User: A glutamate on one of the target's helices is hydrogen-bonded by the backbone of an antibody's light chain. The target is a bacterial DUF2023 domain-containing protein, and the binder is an Fv.

Target: MELFKNLIYEYKKGMRDLALYTCESDLVEEFIIILEKMKIQYLFINLPKNKSNLFFGNPFCLEIVRRFSNKELSKLSPYEDFILGIMLGYSRNEQYHRVLSRI

Starting Fv: VH: QVQLQESGPGLVKPSETLSLTCTVSGGSITGSLVLWTWIRQSPGKGLEWIGHINRRKRTFYNPSLKSRLTISIDTSKTQFSLKLSSVTAADTAIYYCVRWDLRTNSDIWGQGTMVTVSS VL: DIQMTQSPSSLSASVGDRVTITCQASQDIFYKLNWYQQKPGKAPKLLIYDADALRTGVPSRFSGSGSGTDFTFTISSLQPEDIATYFCQHNGALLIAFGGGTKVEIK

The two are predicted to dock like this:
């Protein structure tokens, strides 16, 4: 819950355009209710073992995620993985090096 | 196959409480990301969402009905229910119970039951 | 609250005609819009979810498009069995809202 609230804070302050919160699928409903009350757009992706990836933030970023070639993040192409890392606000230099090592 | 069936009185007097039960067969009602939902349809108003309840008994109500509305779930009987108090002729409708699965974007509807509010 | 404004309220068309129904949300709902078909005496049947995704078993003459606030439902070639009322619906966890419906008839 505290990590989720920090991600919302960062998004609302303009510190990130897209957030990813991985949680138990049983709890996704509680988180999407919070997002809906705050009028923050989201999408979620079911994962094995009762886990879900909950993405929320800028609708353009969400549409990009929705169009990825694979729902499993570990199976994204190197360029899709790079785009995601940049949108999530990860260290840009680390993302540059990461994508170059994989192509 | 999961199936839903509404049951309850077809006629309710004004000012009394409308009470309906949805019986779920062919599956349990303990699944995650499932909303157990009541929807009604009146001849003049079309489809109206009443509210829903999840397996943890968290309820979400249409604000226009919230003050008169109770939705509950009984996992041991595989049932969920609707109570709408202080009914008027405006509550006359076909009432549907619905299983909304947020994980698969799927729904399962009961057959619907007609409830008439009349003296 | 989210209001769904659907038009037209009714239409008549010939077999083989292209039929178009529109739905407008009072605020941005992203792609979270469904289309339902309801025949007399039956519960509504989901045809299209997430604006443009066709349910398994639904004929390919049915399609949907749009995002944000403006959505369109199309029957490319109307068939006699398509006589029904069609509804758009926003499917949120906090709030579910339906359009007023479009009654489709054959001339």
């Amino acid at each position: 819950m505290e990590l989720f609230k920090n991600l919302i804070y960062e998004y609302k302050k303009g510190m990130r355009d897209l957030a990813l919160y991985t949680c138990e699928s049983d709890l996704v409903e509680e988180f999407i209710i919070i997002l809906e009350k705050m009028k923050i757009q989201y999408l979620f992706i079911n994962l094995p073992k009762n886990k879900s990836n909950l993405f929320f933030g800028n609708p353009f970023c969400l549409e990009i995620v929705r169009r990825f070639s694979n729902k499993e993040l570990s199976k994204l192409s190197p360029y899709e993985d790079f785009i995601l890392g940049i949108m999530l606000g990860y260290s840009r230099n680390e993302q540059y090096h990461r994508v170059l090592s994989r192509i | 196959q999961v199936q839903l069936q509404e049951s309850g009185p077809g006629l309710v007097k004004p000012s009394e409480t409308l009470s309906l039960t949805c019986t779920v067969s062919g599956g349990s009602i303990t699944g995650s990301l499932v909303l157990w939902t009541w929807i009604r349809q009146s001849p003049g108003k079309g489809l109206e969402w009443i509210g829903h309840i999840n397996r943890r008994k968290r309820t979400f109500y249409n604000p226009s009905l919230k003050s008169r509305l109770t939705i509950s779930i009984d996992t041991s009987k595989t049932q969920f229910s609707l109570k709408l108090s202080s009914v008027t002729a405006a509550d006359t409708a076909i009432y549907y119970c619905v299983r909304w699965d947020l994980r698969t974007n799927s729904d399962i509807w009961g057959q619907g039951t007609m409830v008439t509010v009349s003296s | 609250d989210i209001q769904m404004t659907q038009s037209p309220s009714s239409l008549s068309a010939s077999v083989g005609d292209r039929v178009t129904i529109t739905c407008q949300a009072s605020q941005d709902i992203f792609y979270k819009l469904n289309w339902y078909q309801q025949k007399p005496g039956k519960a509504p049947k989901l045809l299209i979810y997430d604006a443009d995704a066709l349910r398994t078993g639904v004929p390919s003459r049915f399609s949907g498009s749009g995002s944000g606030t403006d959505f369109t439902f199309t029957i490319s070639s109307l068939q006699p069995e398509d006589i029904a009322t069609y509804f758009c619906q926003h499917n949120g966890a906090l709030l579910i809202a339906f359009g007023g419906g479009t009654k489709v008839e054959i001339k």

How do they meet?

Advisor: All structures and binding effects here are computed predictions, not experimental findings. I number each chain sequentially and mark antibody residues heavy or light; unmarked residues are the target's.

That glutamate is E36, held by light A93 and light L94. The heavy chain meets helical D26, E29 and I33, while CDR-L1 reaches Q41, Y42 and R66.

User: What does heavy L102->M/light A93->I do?

Advisor: Predicted affinity increases, making this variant the baseline. Light I93 keeps alanine's backbone bond to E36 and extends its packing from I32 to I33, plausibly covering more hydrophobic surface. Heavy M102, like the leucine, only grazes I32 and F44, though neither mutation is tested alone.

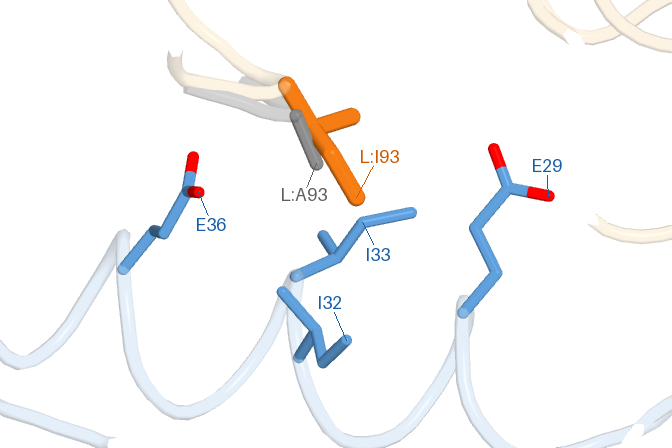
Light A93->I beside E29, I32, I33 and E36, with the old side chain gray, the new orange and the target blue. Each close-up shows one of several predicted models, with close polar atoms joined by dashes; the discussion ignores those that don't recur across predictions.

User: And heavy N54->K/heavy R55->K?

Advisor: This variant scores below the baseline. Heavy K54 replaces a hydrogen bond to E29 with a salt bridge, and heavy K55 retains the bridge to D26. Neighboring contacts with D26, V28 and I33 disappear, which may outweigh the added charge pairing.

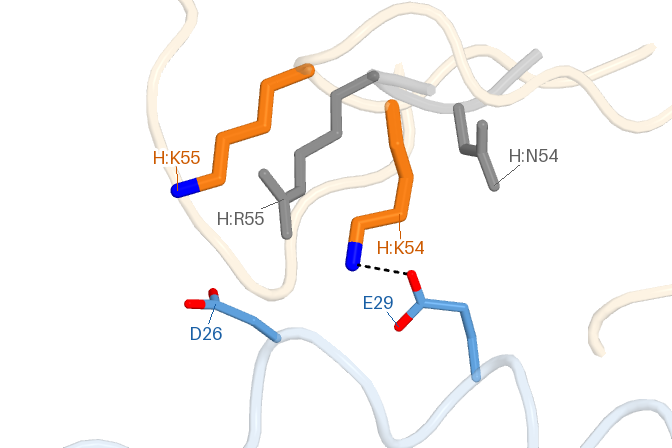
Heavy N54->K/heavy R55->K with D26 and E29.

User: How about heavy L33->G/light F30->Y?

Advisor: Predicted affinity is about unchanged, so the baseline stays. Glycine gives up leucine's packing on V28, E29 and F44, while tyrosine adds hydrogen bonds to L62 and E63. The effects may cancel.

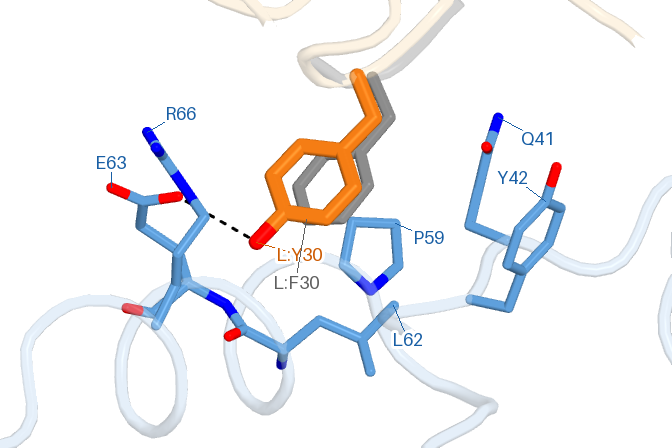
Light F30->Y near Q41, L62 and E63.

User: What about heavy L33->E/heavy N54->F/heavy R58->Q/light I93->V?

Advisor: It is a far poorer predicted binder. Heavy F54 cannot hydrogen-bond to E29, and heavy Q58 and light V93 both lose packing on I33. Heavy E33 bonds to N46 but brings negative charge toward an acidic helix. Any of these could contribute.

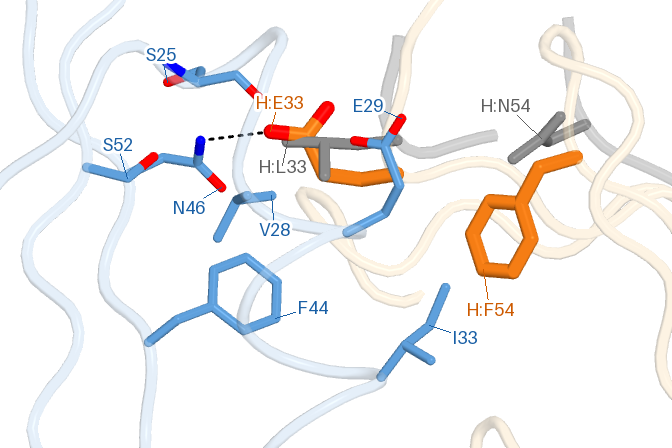
Heavy L33->E/heavy N54->F near V28, E29 and N46.

User: Next, heavy M102->F/light D52->E?

Advisor: The variant scores level with the baseline and is not kept. The ring packs against Y42 and F44, where methionine made little contact, and either acid pairs with R66. The extra aromatic contact brings no evident benefit.

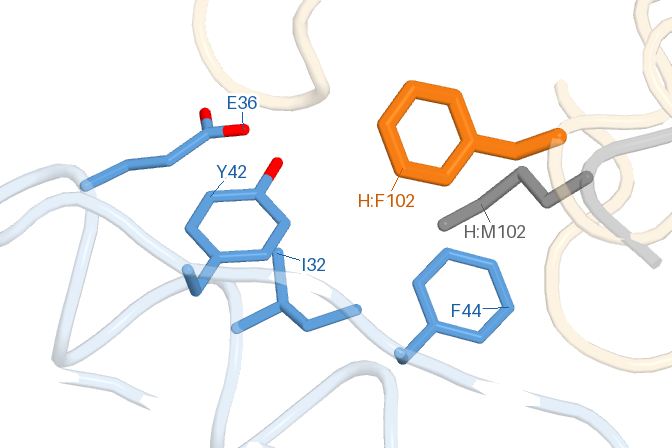
Heavy M102->F beside Y42 and F44.

User: And heavy L33->N/light Y31->F?

Advisor: The calculation favors this pair, which becomes the baseline. Heavy N33 gives up packing on V28 but hydrogen-bonds to E29, N46 and the S25 backbone, so an amide seems to suit this polar spot. Light F31 keeps contact with R66 while losing L43.

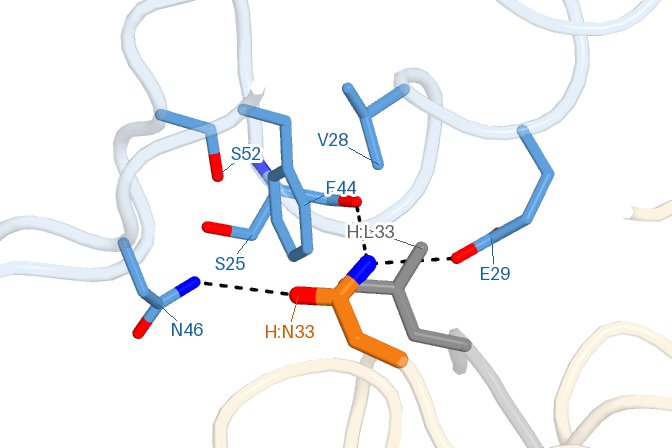
Heavy L33->N among S25, E29, F44 and N46.

User: What follows from heavy R58->H/heavy M102->L/heavy R103->A/light I93->M?

Advisor: Predicted affinity decreases. Heavy H58 loses arginine's salt bridge to E30, heavy L102 loses E29, and light M93 loses I33. Heavy A103 still touches F44 and N46. Thinner contact along the helix may be responsible.

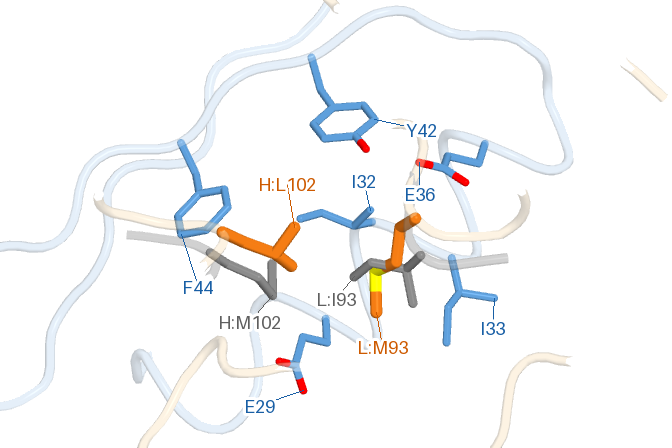
Light I93->M/heavy M102->L near E29, I32, I33 and F44.

User: How does heavy N33->T/light I93->L fare?

Advisor: It is disfavored by the calculation. Threonine makes none of asparagine's hydrogen bonds and merely brushes S25, F44 and N46. Light L93 keeps isoleucine's partners, so the contacts point toward the heavy mutation without proving it.

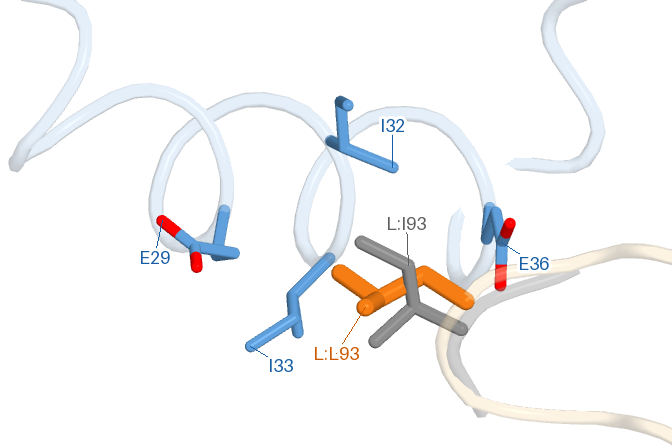
Light I93->L against E29, I32, I33 and E36.

User: And light I29->Y/light L95->R?

Advisor: This is a poorer predicted binder. Arginine might be expected to pair with E36, yet it loses leucine's packing and backbone bond there. Light position 29 remains peripheral, while light D28 loses its bond to Q41, suggesting shifted loops.

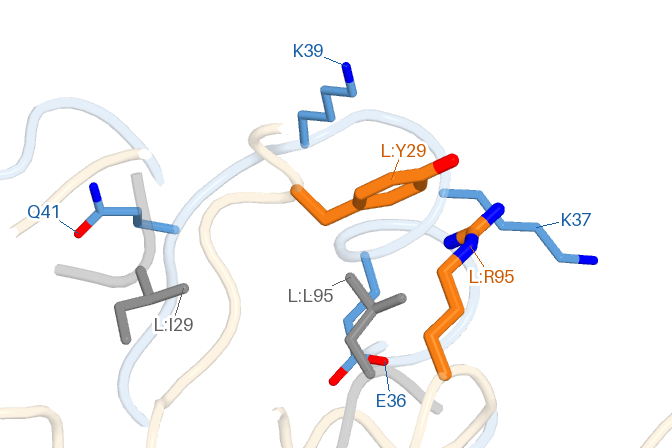
Light L95->R/light I29->Y near E36, K39 and Q41.

User: What about light F30->S/light G92->T?

Advisor: The calculation is indifferent, and the baseline stands. Serine keeps Q41 but gives up the ring's contacts with P59, L62 and E63. Threonine packs against E36, which glycine hardly reached, perhaps compensating.

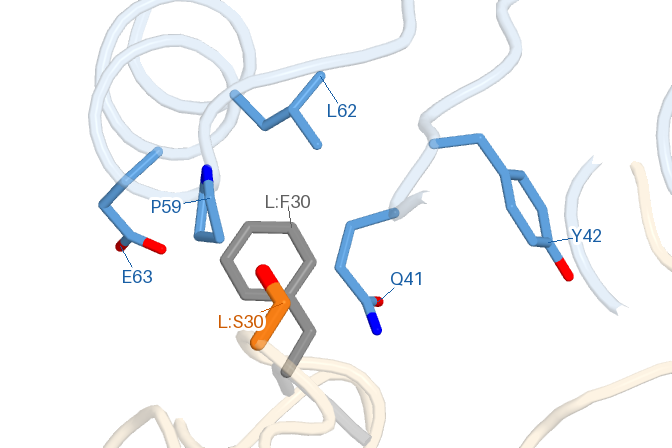
Light F30->S near Q41, P59, L62 and E63.

User: Next, heavy N33->K/heavy R58->L?

Advisor: Predicted affinity decreases. Lysine hydrogen-bonds to S25, N46 and S52, but E29 loses its bonds from both heavy N33 and heavy N54. Leucine touches E30 without arginine's salt bridge. Two acids thus lose polar partners, a plausible cost.

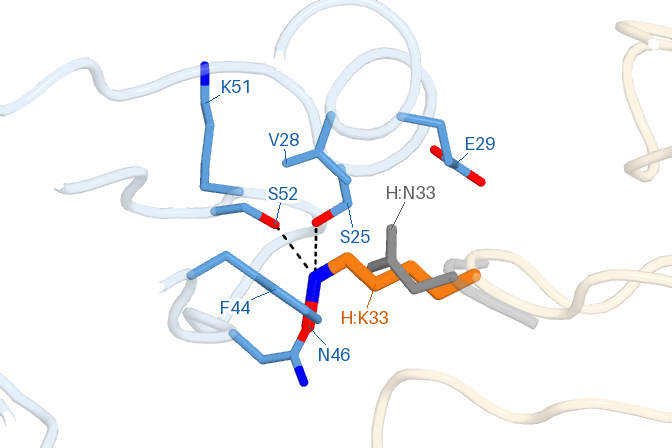
Heavy N33->K among S25, E29, N46 and S52.

User: And heavy N33->L/light F30->N?

Advisor: It scores about the same as the baseline and is set aside. Leucine trades asparagine's hydrogen bonds for packing on V28 while keeping F44, and light N30 retains only Q41. Apparently those hydrogen bonds are not indispensable.

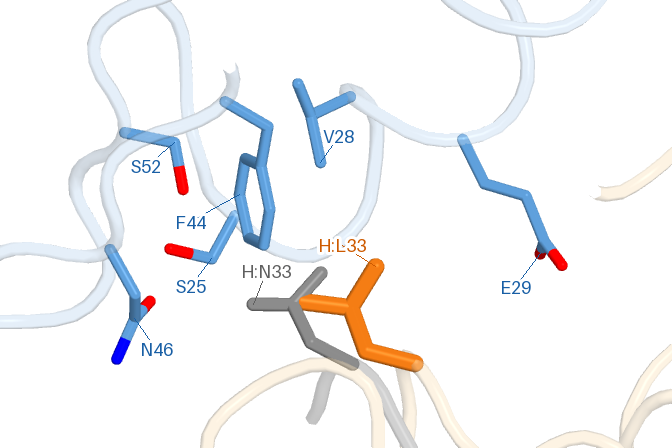
Heavy N33->L near V28, F44 and N46.

User: What does heavy L35->F/light G92->I do?

Advisor: This variant scores above the baseline and replaces it. Heavy F35 packs against E29 and light I92 against E36, where their predecessors scarcely touched. The larger side chains may fill gaps beside the glutamates' aliphatic stems. Heavy S32 gains a bond to D26, although heavy R55 loses its salt bridge there.

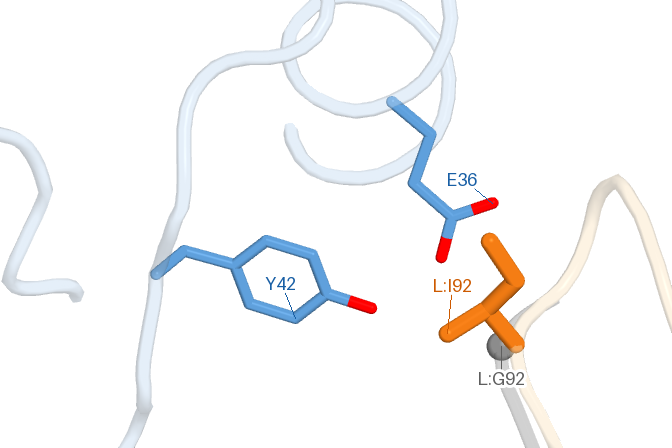
Light G92->I beside E36 and Y42.

User: How about heavy R103->Y/light F31->Y?

Advisor: Predicted affinity barely moves, so neither is kept. Heavy Y103 stays on F44 and N46, exchanging S25 for I45. Light Y31 leaves L43 and R66 for Q41. Contacts are redistributed without a net gain.

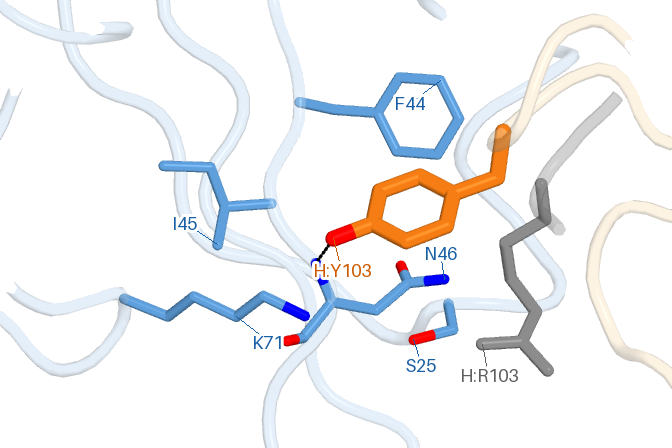
Heavy R103->Y near S25, F44, I45 and N46.

User: And light F30->S/light N91->L/light L95->T/light I96->S?

Advisor: This is a better predicted binder and the new baseline. Serine at light position 30 gives up L62 and E63 but hydrogen-bonds to Q41, as light D28 now does, while light K32 loses its hydrogen bonds. The other mutated positions make no stable target contact before or after. They might shape CDR-L3, but the contacts do not settle the cause.

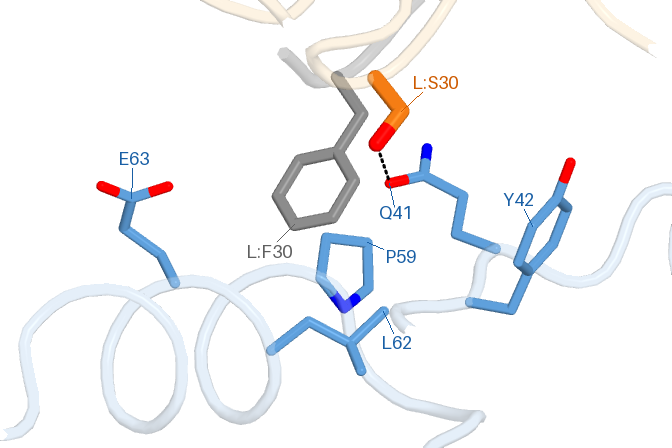
Light F30->S near Q41, Y42, L62 and E63.

User: What about heavy S32->T/light K32->V?

Advisor: Predicted affinity decreases sharply. In the baseline, heavy S32 hydrogen-bonds to D26 and light K32 lies against Y42. The variant cannot be placed reliably, so its contacts are unknown. Both replacements are beta-branched and might strain their loops, but either could be responsible.

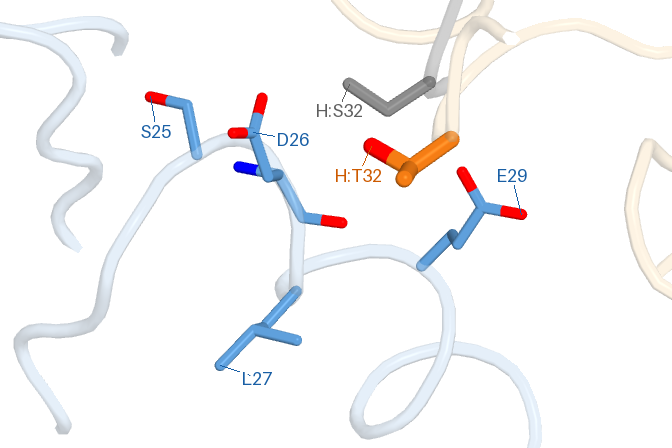
Heavy S32->T near S25, D26 and E29, with the variant overlaid on the baseline's pose.

User: Which design is best overall?

Advisor: The baseline carrying heavy L33->N/heavy L35->F/heavy L102->M and light F30->S/light Y31->F/light N91->L/light G92->I/light A93->I/light L95->T/light I96->S. It is a far better predicted binder than the start, with a confidently modelled interface.

Final Fv: VH: QVQLQESGPGLVKPSETLSLTCTVSGGSITGSNVFWTWIRQSPGKGLEWIGHINRRKRTFYNPSLKSRLTISIDTSKTQFSLKLSSVTAADTAIYYCVRWDMRTNSDIWGQGTMVTVSS VL: DIQMTQSPSSLSASVGDRVTITCQASQDISFKLNWYQQKPGKAPKLLIYDADALRTGVPSRFSGSGSGTDFTFTISSLQPEDIATYFCQHLIILTSAFGGGTKVEIK

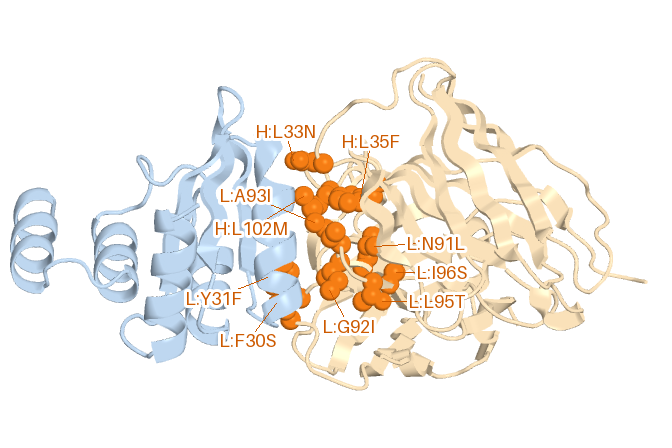
The final complex, with the target pale blue, the binder pale orange and side chains differing from the start as orange spheres.

User: What does this target want from a binder?

Advisor: The predictions favor hydrophobic packing along the helix from E29 to E36, bordered by polar partners, although every mutation is judged in company. Isoleucine at light 93 covers I32 and I33, while backbone bonds from it and light L94 hold E36. Light I92, heavy F35 and heavy M102 add nonpolar bulk against the glutamates.

Around the acids, they favor small neutral hydrogen-bond donors: heavy S32 for D26, and heavy N54 and heavy N33 for E29, though leucine is tolerated at heavy 33. Across the site, light S30 meets Q41, light K32 lies on Y42, and an acid at light 52 pairs with R66. Light 30 needs no aromatic ring.

The disfavored variants suggest avoiding charged residues or threonine at heavy 33, replacements of heavy N54, heavy R58 or light I93, and light I29->Y/light L95->R. Above all, the predictions argue against changing heavy S32 and light K32 together to threonine and valine.